The starting design is a 93-residue helical minibinder that sits against a CopG family transcriptional regulator from Actinomycetes, mainly through its first and fourth helices.

Target sequence: MAAPRSVRFDEDVLSRLDRYVREHPGSSSSSVANMFIDEALRSHEHPGVIFRPGPTGRRAALSGGPDVWEVIGALKDIRDENPEADPASLLAELAEVTGLTATIAGIAVRYYAAYPGEIDERIVLNRETADREERLWEAQQAILRKPHS

Starting design: SKFNSGKVEFALRLLARIIKEAGFNIDKVDEKYNEVKDSLNEDEQEFMEEFIKALKEEFEATADPNETEEEEKERLRKTGRKLAFKFMHKSRH

Here is the predicted structure of the unmutated complex.
Amino acid sequence: MAAPRSVRFDEDVLSRLDRYVREHPGSSSSSVANMFIDEALRSHEHPGVIFRPGPTGRRAALSGGPDVWEVIGALKDIRDENPEADPASLLAELAEVTGLTATIAGIAVRYYAAYPGEIDERIVLNRETADREERLWEAQQAILRKPHS
Amino acid sequence: SKFNSGKVEFALRLLARIIKEAGFNIDKVDEKYNEVKDSLNEDEQEFMEEFIKALKEEFEATADPNETEEEEKERLRKTGRKLAFKFMHKSRH
Repeated sequence: MAAPRSVRFDEDVLSRLDRYVREHPGSSSSSVANMFIDEALRSHEHPGVIFRPGPTGRRAALSGGPDVWEVIGALKDIRDENPEADPASLLAELAEVTGLTATIAGIAVRYYAAYPGEIDERIVLNRETADREERLWEAQQAILRKPHS
Repeated sequence: SKFNSGKVEFALRLLARIIKEAGFNIDKVDEKYNEVKDSLNEDEQEFMEEFIKALKEEFEATADPNETEEEEKERLRKTGRKLAFKFMHKSRH
């Protein structure tokens, strides 16, 4: 837990921060300020990465492109299907699948290397939902469909 | 209303299974889809039928008269992967 630091916001900035907090129940000025500063610093350190709102909260995305977790999810699927592929081949296939250049896809990979927990958590959450739906569908098929001999 | 991302991923997994069961043969995809269609709700049917339509359009647009049968199957597999990513991203916007 870091020592507190005093920060004076310009009146207009503080007013917009207060409005944002009012519009997002469960948030606080402190948590929102920390989040926005962290996002700005991450975007500075990872040119091409932005943060945008979504149904499950704010997330890292490639500017003008997909969310980072979507790109990394695709990478994991490609790796699983081609466990012996070399790094250059993986990146080339990722670029082809996503429609990104290898350079832009590489930005997502570099961001993942820096923040793997954030990205993995989102991938896992998505896959848990998909796994549950698939199991339910498979069970439904087993109840309703019988093989003919 | 829109699918959540987990339901989209489920639908895409089922589509991948359908395409594989069709032997990566575009002409058999409808047959294999119809075998599971009655087990799907209306939103799932709409999503998957939109995907299959897009798959056929893109596959025809990238047709290569000089390809072998194995190259044709690989082209369909790659087309399907590219569209799956597009549909996953599209469903979140």

On binder helix 1, Phe10 and Leu14 lie against target Trp137, while Arg13 and Arg17 pair with acidic residues nearby. Helix 2 also reaches that tryptophan. On helix 4, Phe85 occupies a largely nonpolar patch around target Val71, flanked by salt bridges to target glutamates. All structures and effects on binding described here are computed, with none measured.

The first mutant is Phe10→Glu/Leu14→Phe. Both original residues touch target Trp137, and Phe10 also lies along Glu133 and Glu134. The mutant ranks lower than the starting design. Phe14 still meets the tryptophan, but Glu10 loses it and puts a negative charge beside target Glu133. Lost packing and repulsion may both matter, though the two substitutions cannot be separated.

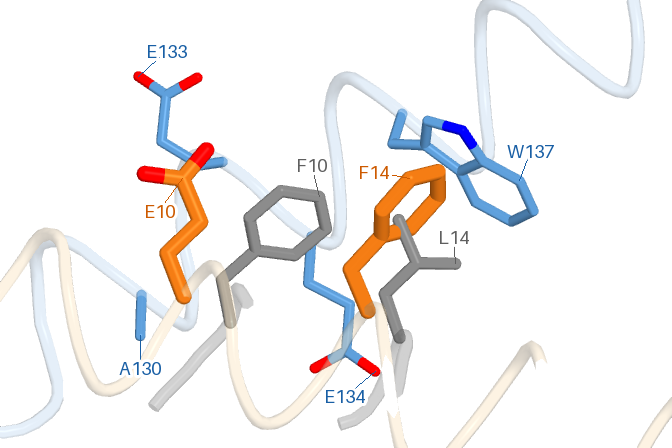
Phe10→Glu/Leu14→Phe near target Glu133, Glu134 and Trp137, with old side chains in gray, new ones in orange and target residues in blue. These views use one predicted model apiece and draw its polar contacts as dashes; only those that persist from model to model count as bonds in the text.

Phe10→Gly, on its own, removes the ring that rests on target Glu133, Glu134 and Trp137. Predicted binding is far weaker. Glycine only grazes target Ala130. The missing ring probably accounts for much of the loss, and glycine may also loosen the helix.

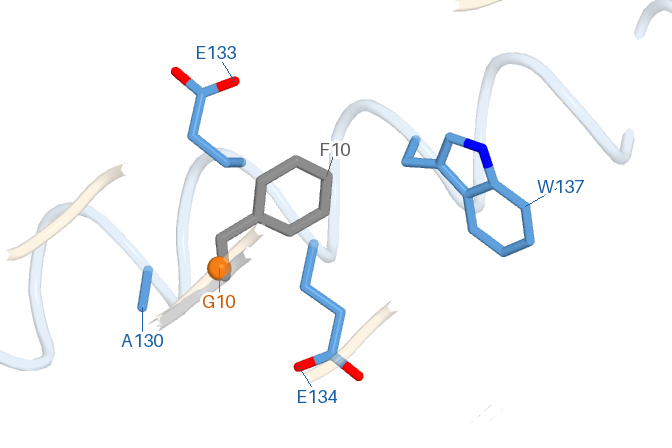
Phe10→Gly beside target Ala130, Glu133, Glu134 and Trp137.

Val36→Ile/Arg92→Asn changes a helix 2 valine touching target Trp137 and a helix 4 arginine paired with target Glu70. Computed binding goes up, making this the best design so far. Ile36 stays on the tryptophan, Asn92 hydrogen-bonds to Glu70, and binder Phe10 now also reaches target Ala130. The larger isoleucine may fit more snugly, but either substitution could be responsible. Both are carried forward.

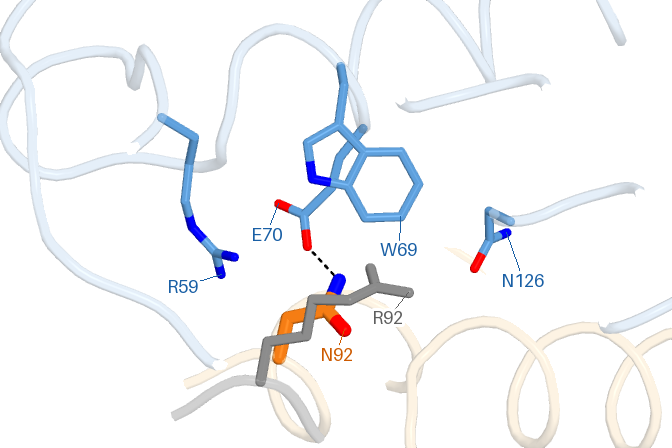
Arg92→Asn with target Trp69 and Glu70.

In Arg13→Asp/Lys82→Trp, the original arginine touches target Ala130 and bridges to Asp131 and Glu134, while the lysine lies against target Glu96 and Val97. The pair ranks lower than the best design so far. Asp13 finds target Arg127 but sits close to the like-charged Glu134, and Trp82 keeps only Val97. Binder Ser5 and Gly6 also lose their hydrogen bonds to target Asn126. Reversing a charge beside an acidic patch is a plausible cause, though Trp82 may contribute.

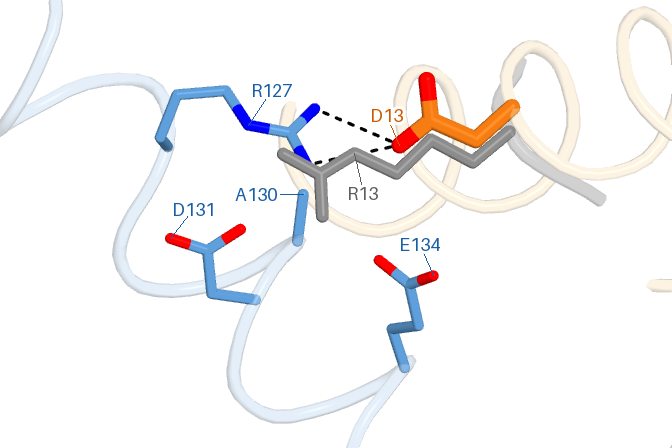
Arg13→Asp among target Arg127, Ala130, Asp131 and Glu134.

Phe85→Ile replaces the ring nestled among target Pro66, Glu70, Val71, Ala74 and Thr98. Computed binding goes down sharply. Ile85 keeps Ala74 but otherwise meets different target residues, Asp77, Ile78 and Val97, and binder His89 loses its hydrogen bond to Glu70. A branched aliphatic side chain apparently cannot fill the site as the flat ring does.

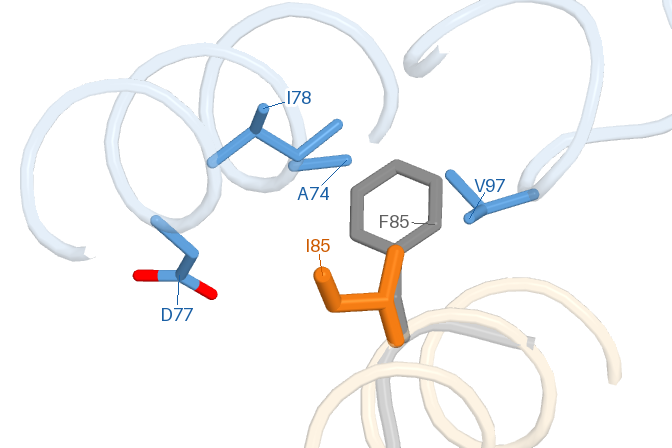
Phe85→Ile, with the old binder laid onto the new pose, near target Ala74, Asp77, Ile78 and Val97.

Ile36→Pro/Leu40→Pro alters two neighbours of target Trp137: the isoleucine rests on it, and the loop leucine just brushes it. Predicted binding is weaker. Neither proline holds a lasting contact with the target. The likely cost is less cover for the tryptophan, perhaps with distortion of helix 2.

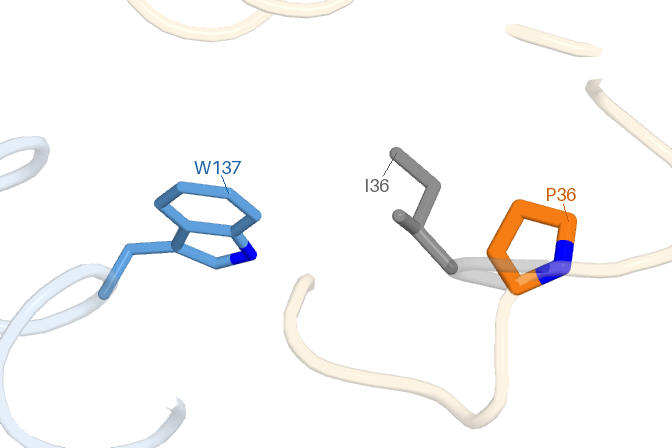
Ile36→Pro next to target Trp137.

Phe85→Gln puts a polar amide where the ring meets target Pro66, Glu70, Val71, Ala74 and Thr98. This mutant ranks lower. Gln85 touches only target Val97, and the bond from binder His89 to Glu70 is again lost. Glutamine costs less than isoleucine, which suggests that the site rewards the ring's size and shape more than nonpolar character alone.

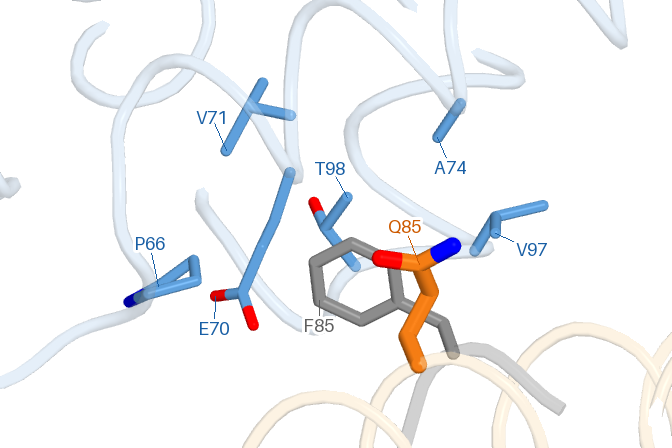
Phe85→Gln with target Pro66, Glu70, Val71, Ala74, Val97 and Thr98.

Arg81→His exchanges a binder arginine that bridges to target Glu81 and Glu93 and leans on Val97. Computed binding is essentially unchanged, and the substitution is not kept. Histidine hardly reaches those residues, while binder Lys78 gains a salt bridge to target Glu96. The arginine's bridges seem dispensable, or easily offset.

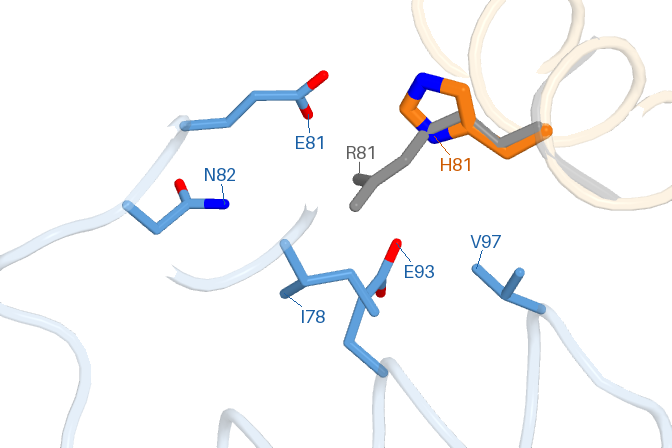
Binder Arg81→His near target Glu81, Glu93 and Val97.

Met48→Val/Thr79→Ile involves residues on helices 3 and 4 that have no regular contact with the target. The mutant ranks about level with the best design so far and is set aside. The new side chains also stay off the interface, which probably explains the indifference.

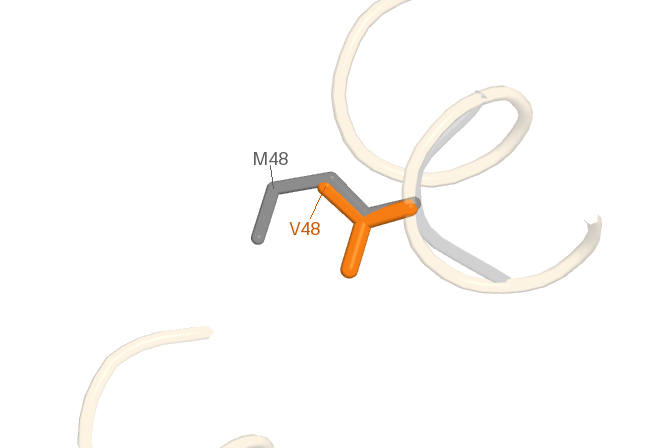
Met48→Val, with no target residue close enough to be drawn.

Phe10→Asn swaps in a small amide for the ring that now spans target Ala130, Glu133, Glu134 and Trp137. The result is weaker predicted binding. Asn10 keeps both glutamate contacts and hydrogen-bonds to the Glu134 backbone, but misses Ala130 and Trp137. That bond seems a poor trade for aromatic packing.

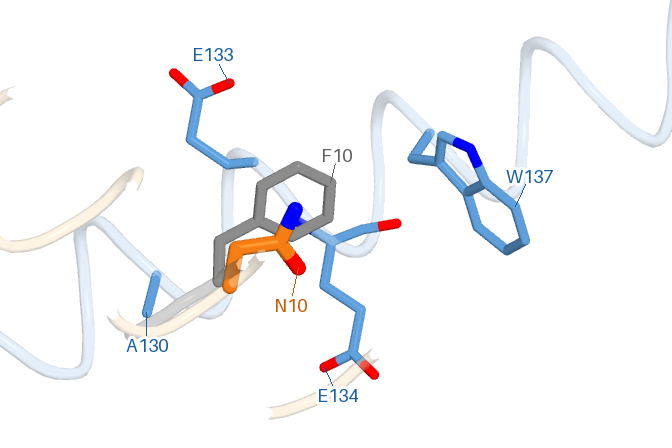
Phe10→Asn beside target Ala130, Glu133, Glu134 and Trp137.

Asn92→Ser shortens a side chain hydrogen-bonded to target Glu70. The ranking hardly moves, so Asn92 stays. Serine bonds to the same glutamate, suggesting that either small polar residue can serve.

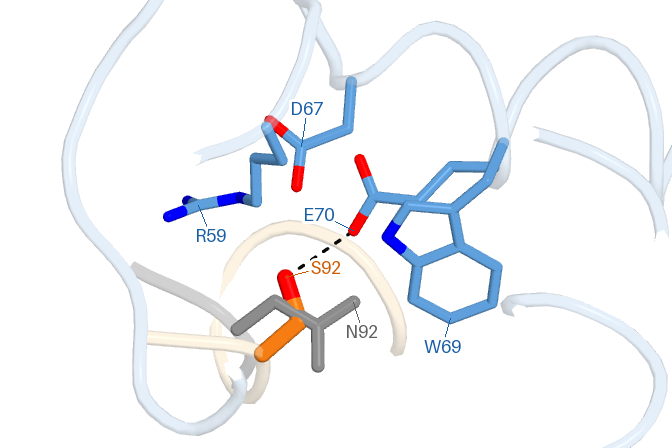
Asn92→Ser near target Asp67, Trp69 and Glu70.

Arg13→Gln neutralizes the residue that lies on target Ala130 and pairs with Asp131 and Glu134. Computed binding goes down. Glutamine makes only glancing contact with all three. As a lone substitution, it points to the value of arginine's charge and reach at this acidic patch.

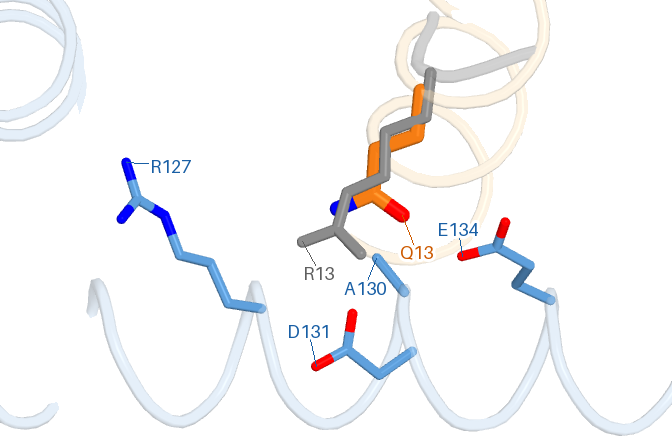
Arg13→Gln with target Ala130, Asp131 and Glu134.

Glu9→Ser trims a helix 1 residue that hydrogen-bonds to target Asn126 and touches Ala130. Predicted binding is about the same, and Glu9 is retained. Serine preserves the hydrogen bond without the Ala130 contact, so that contact probably adds little.

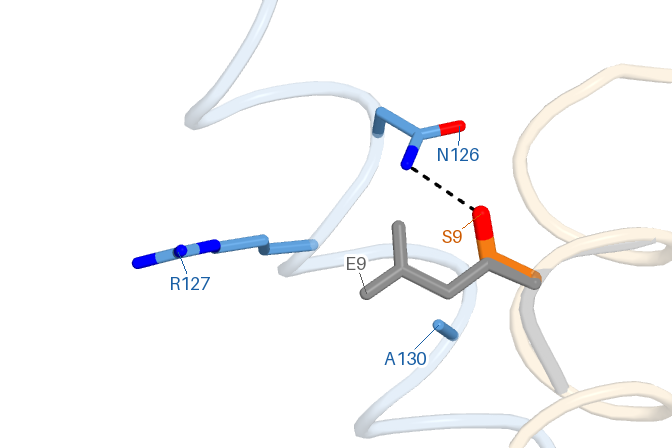
Glu9→Ser near target Asn126, Arg127 and Ala130.

Arg81→Ala/His89→Ser changes two helix 4 residues. The arginine engages target Glu81, Glu93 and Val97, and the histidine touches target Pro66 and hydrogen-bonds to Glu70. This mutant ranks higher and becomes the best design so far. Ala81 just brushes Val97, and Ser89 keeps the bond to Glu70. Binder Lys78 now bridges to target Glu93 and Glu96, and binder Met88 settles against Glu70. Smaller side chains may let the helix seat better, but neither substitution can be credited alone.

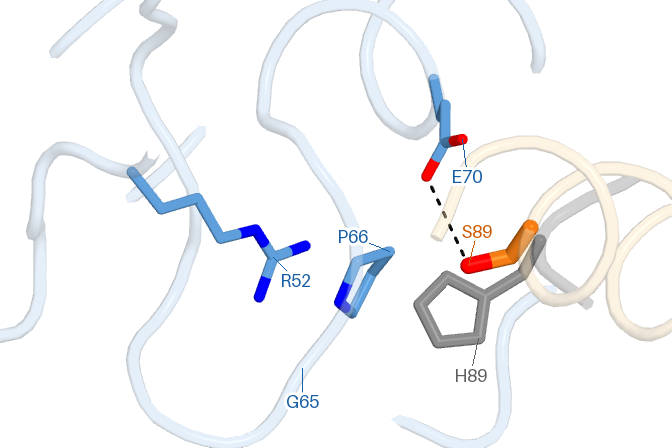
His89→Ser with target Arg52, Gly65, Pro66 and Glu70.

Phe10→Asp/Arg13→Ala replaces both the ring on target Glu133, Glu134 and Trp137 and the arginine paired with target Asp131 and Glu134. It ranks far lower. Asp10 sits near the like-charged Glu134, Ala13 has no stable partner, and the pose shifts, with binder Ser5 losing target Trp69, Arg122 and Asn126. Both positions are sensitive individually, so helix 1 has probably lost two anchors at once.

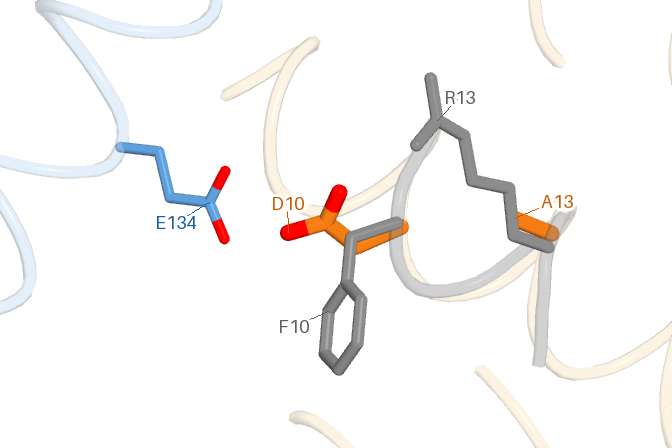
Phe10→Asp/Arg13→Ala near target Glu134, with the old binder laid onto the new pose.

Ser89→Val puts a nonpolar side chain in place of the serine hydrogen-bonded to target Glu70. Predicted binding is stronger, and the substitution is kept. Val89 gives up that bond and rests against target Pro66, while binder His93 loses its contacts with target Arg52 and Asp67. Nonpolar packing on the proline ring appears to be worth more here than the hydrogen bond.

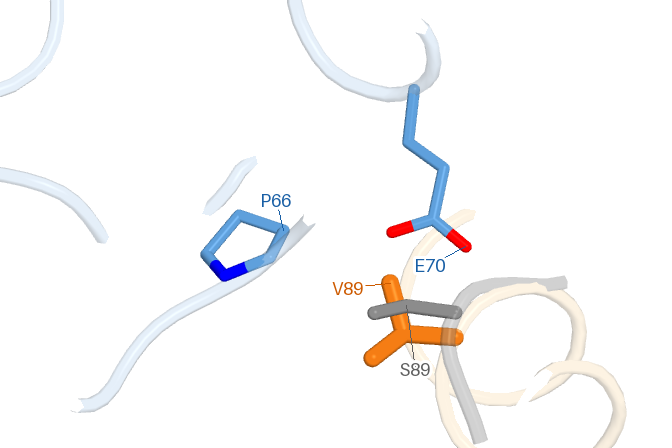
Ser89→Val beside target Pro66 and Glu70.

The best design overall carries Val36→Ile/Arg81→Ala/His89→Val/Arg92→Asn. It ranks far higher than the starting design, and its interface is predicted with confidence.

Final design: SKFNSGKVEFALRLLARIIKEAGFNIDKVDEKYNEIKDSLNEDEQEFMEEFIKALKEEFEATADPNETEEEEKERLRKTGAKLAFKFMVKSNH

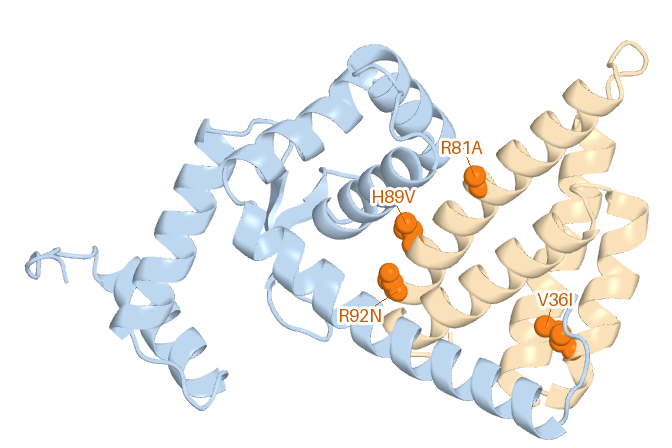
The whole final complex, with the target in pale blue, the binder in pale orange and side chains that differ from the start as orange spheres.

Against this target, the predictions favor two aromatic anchors on the binder: Phe10 against target Trp137 and its neighbouring glutamates, and Phe85 in the patch around target Pro66, Val71 and Ala74. They also favor a long, positive side chain at binder position 13, facing target Asp131 and Glu134. Around these, the preferred binder has an aliphatic residue at 36 on target Trp137, a small nonpolar one at 89 on target Pro66, and a hydrogen-bond donor at 92 for target Glu70. Binder positions 9, 48, 79 and 81 tolerate the substitutions tried. The predictions disfavor giving up either ring, neutralizing position 13, placing acidic residues at 10 or 13 beside the target's acidic helix, and introducing prolines together at 36 and 40.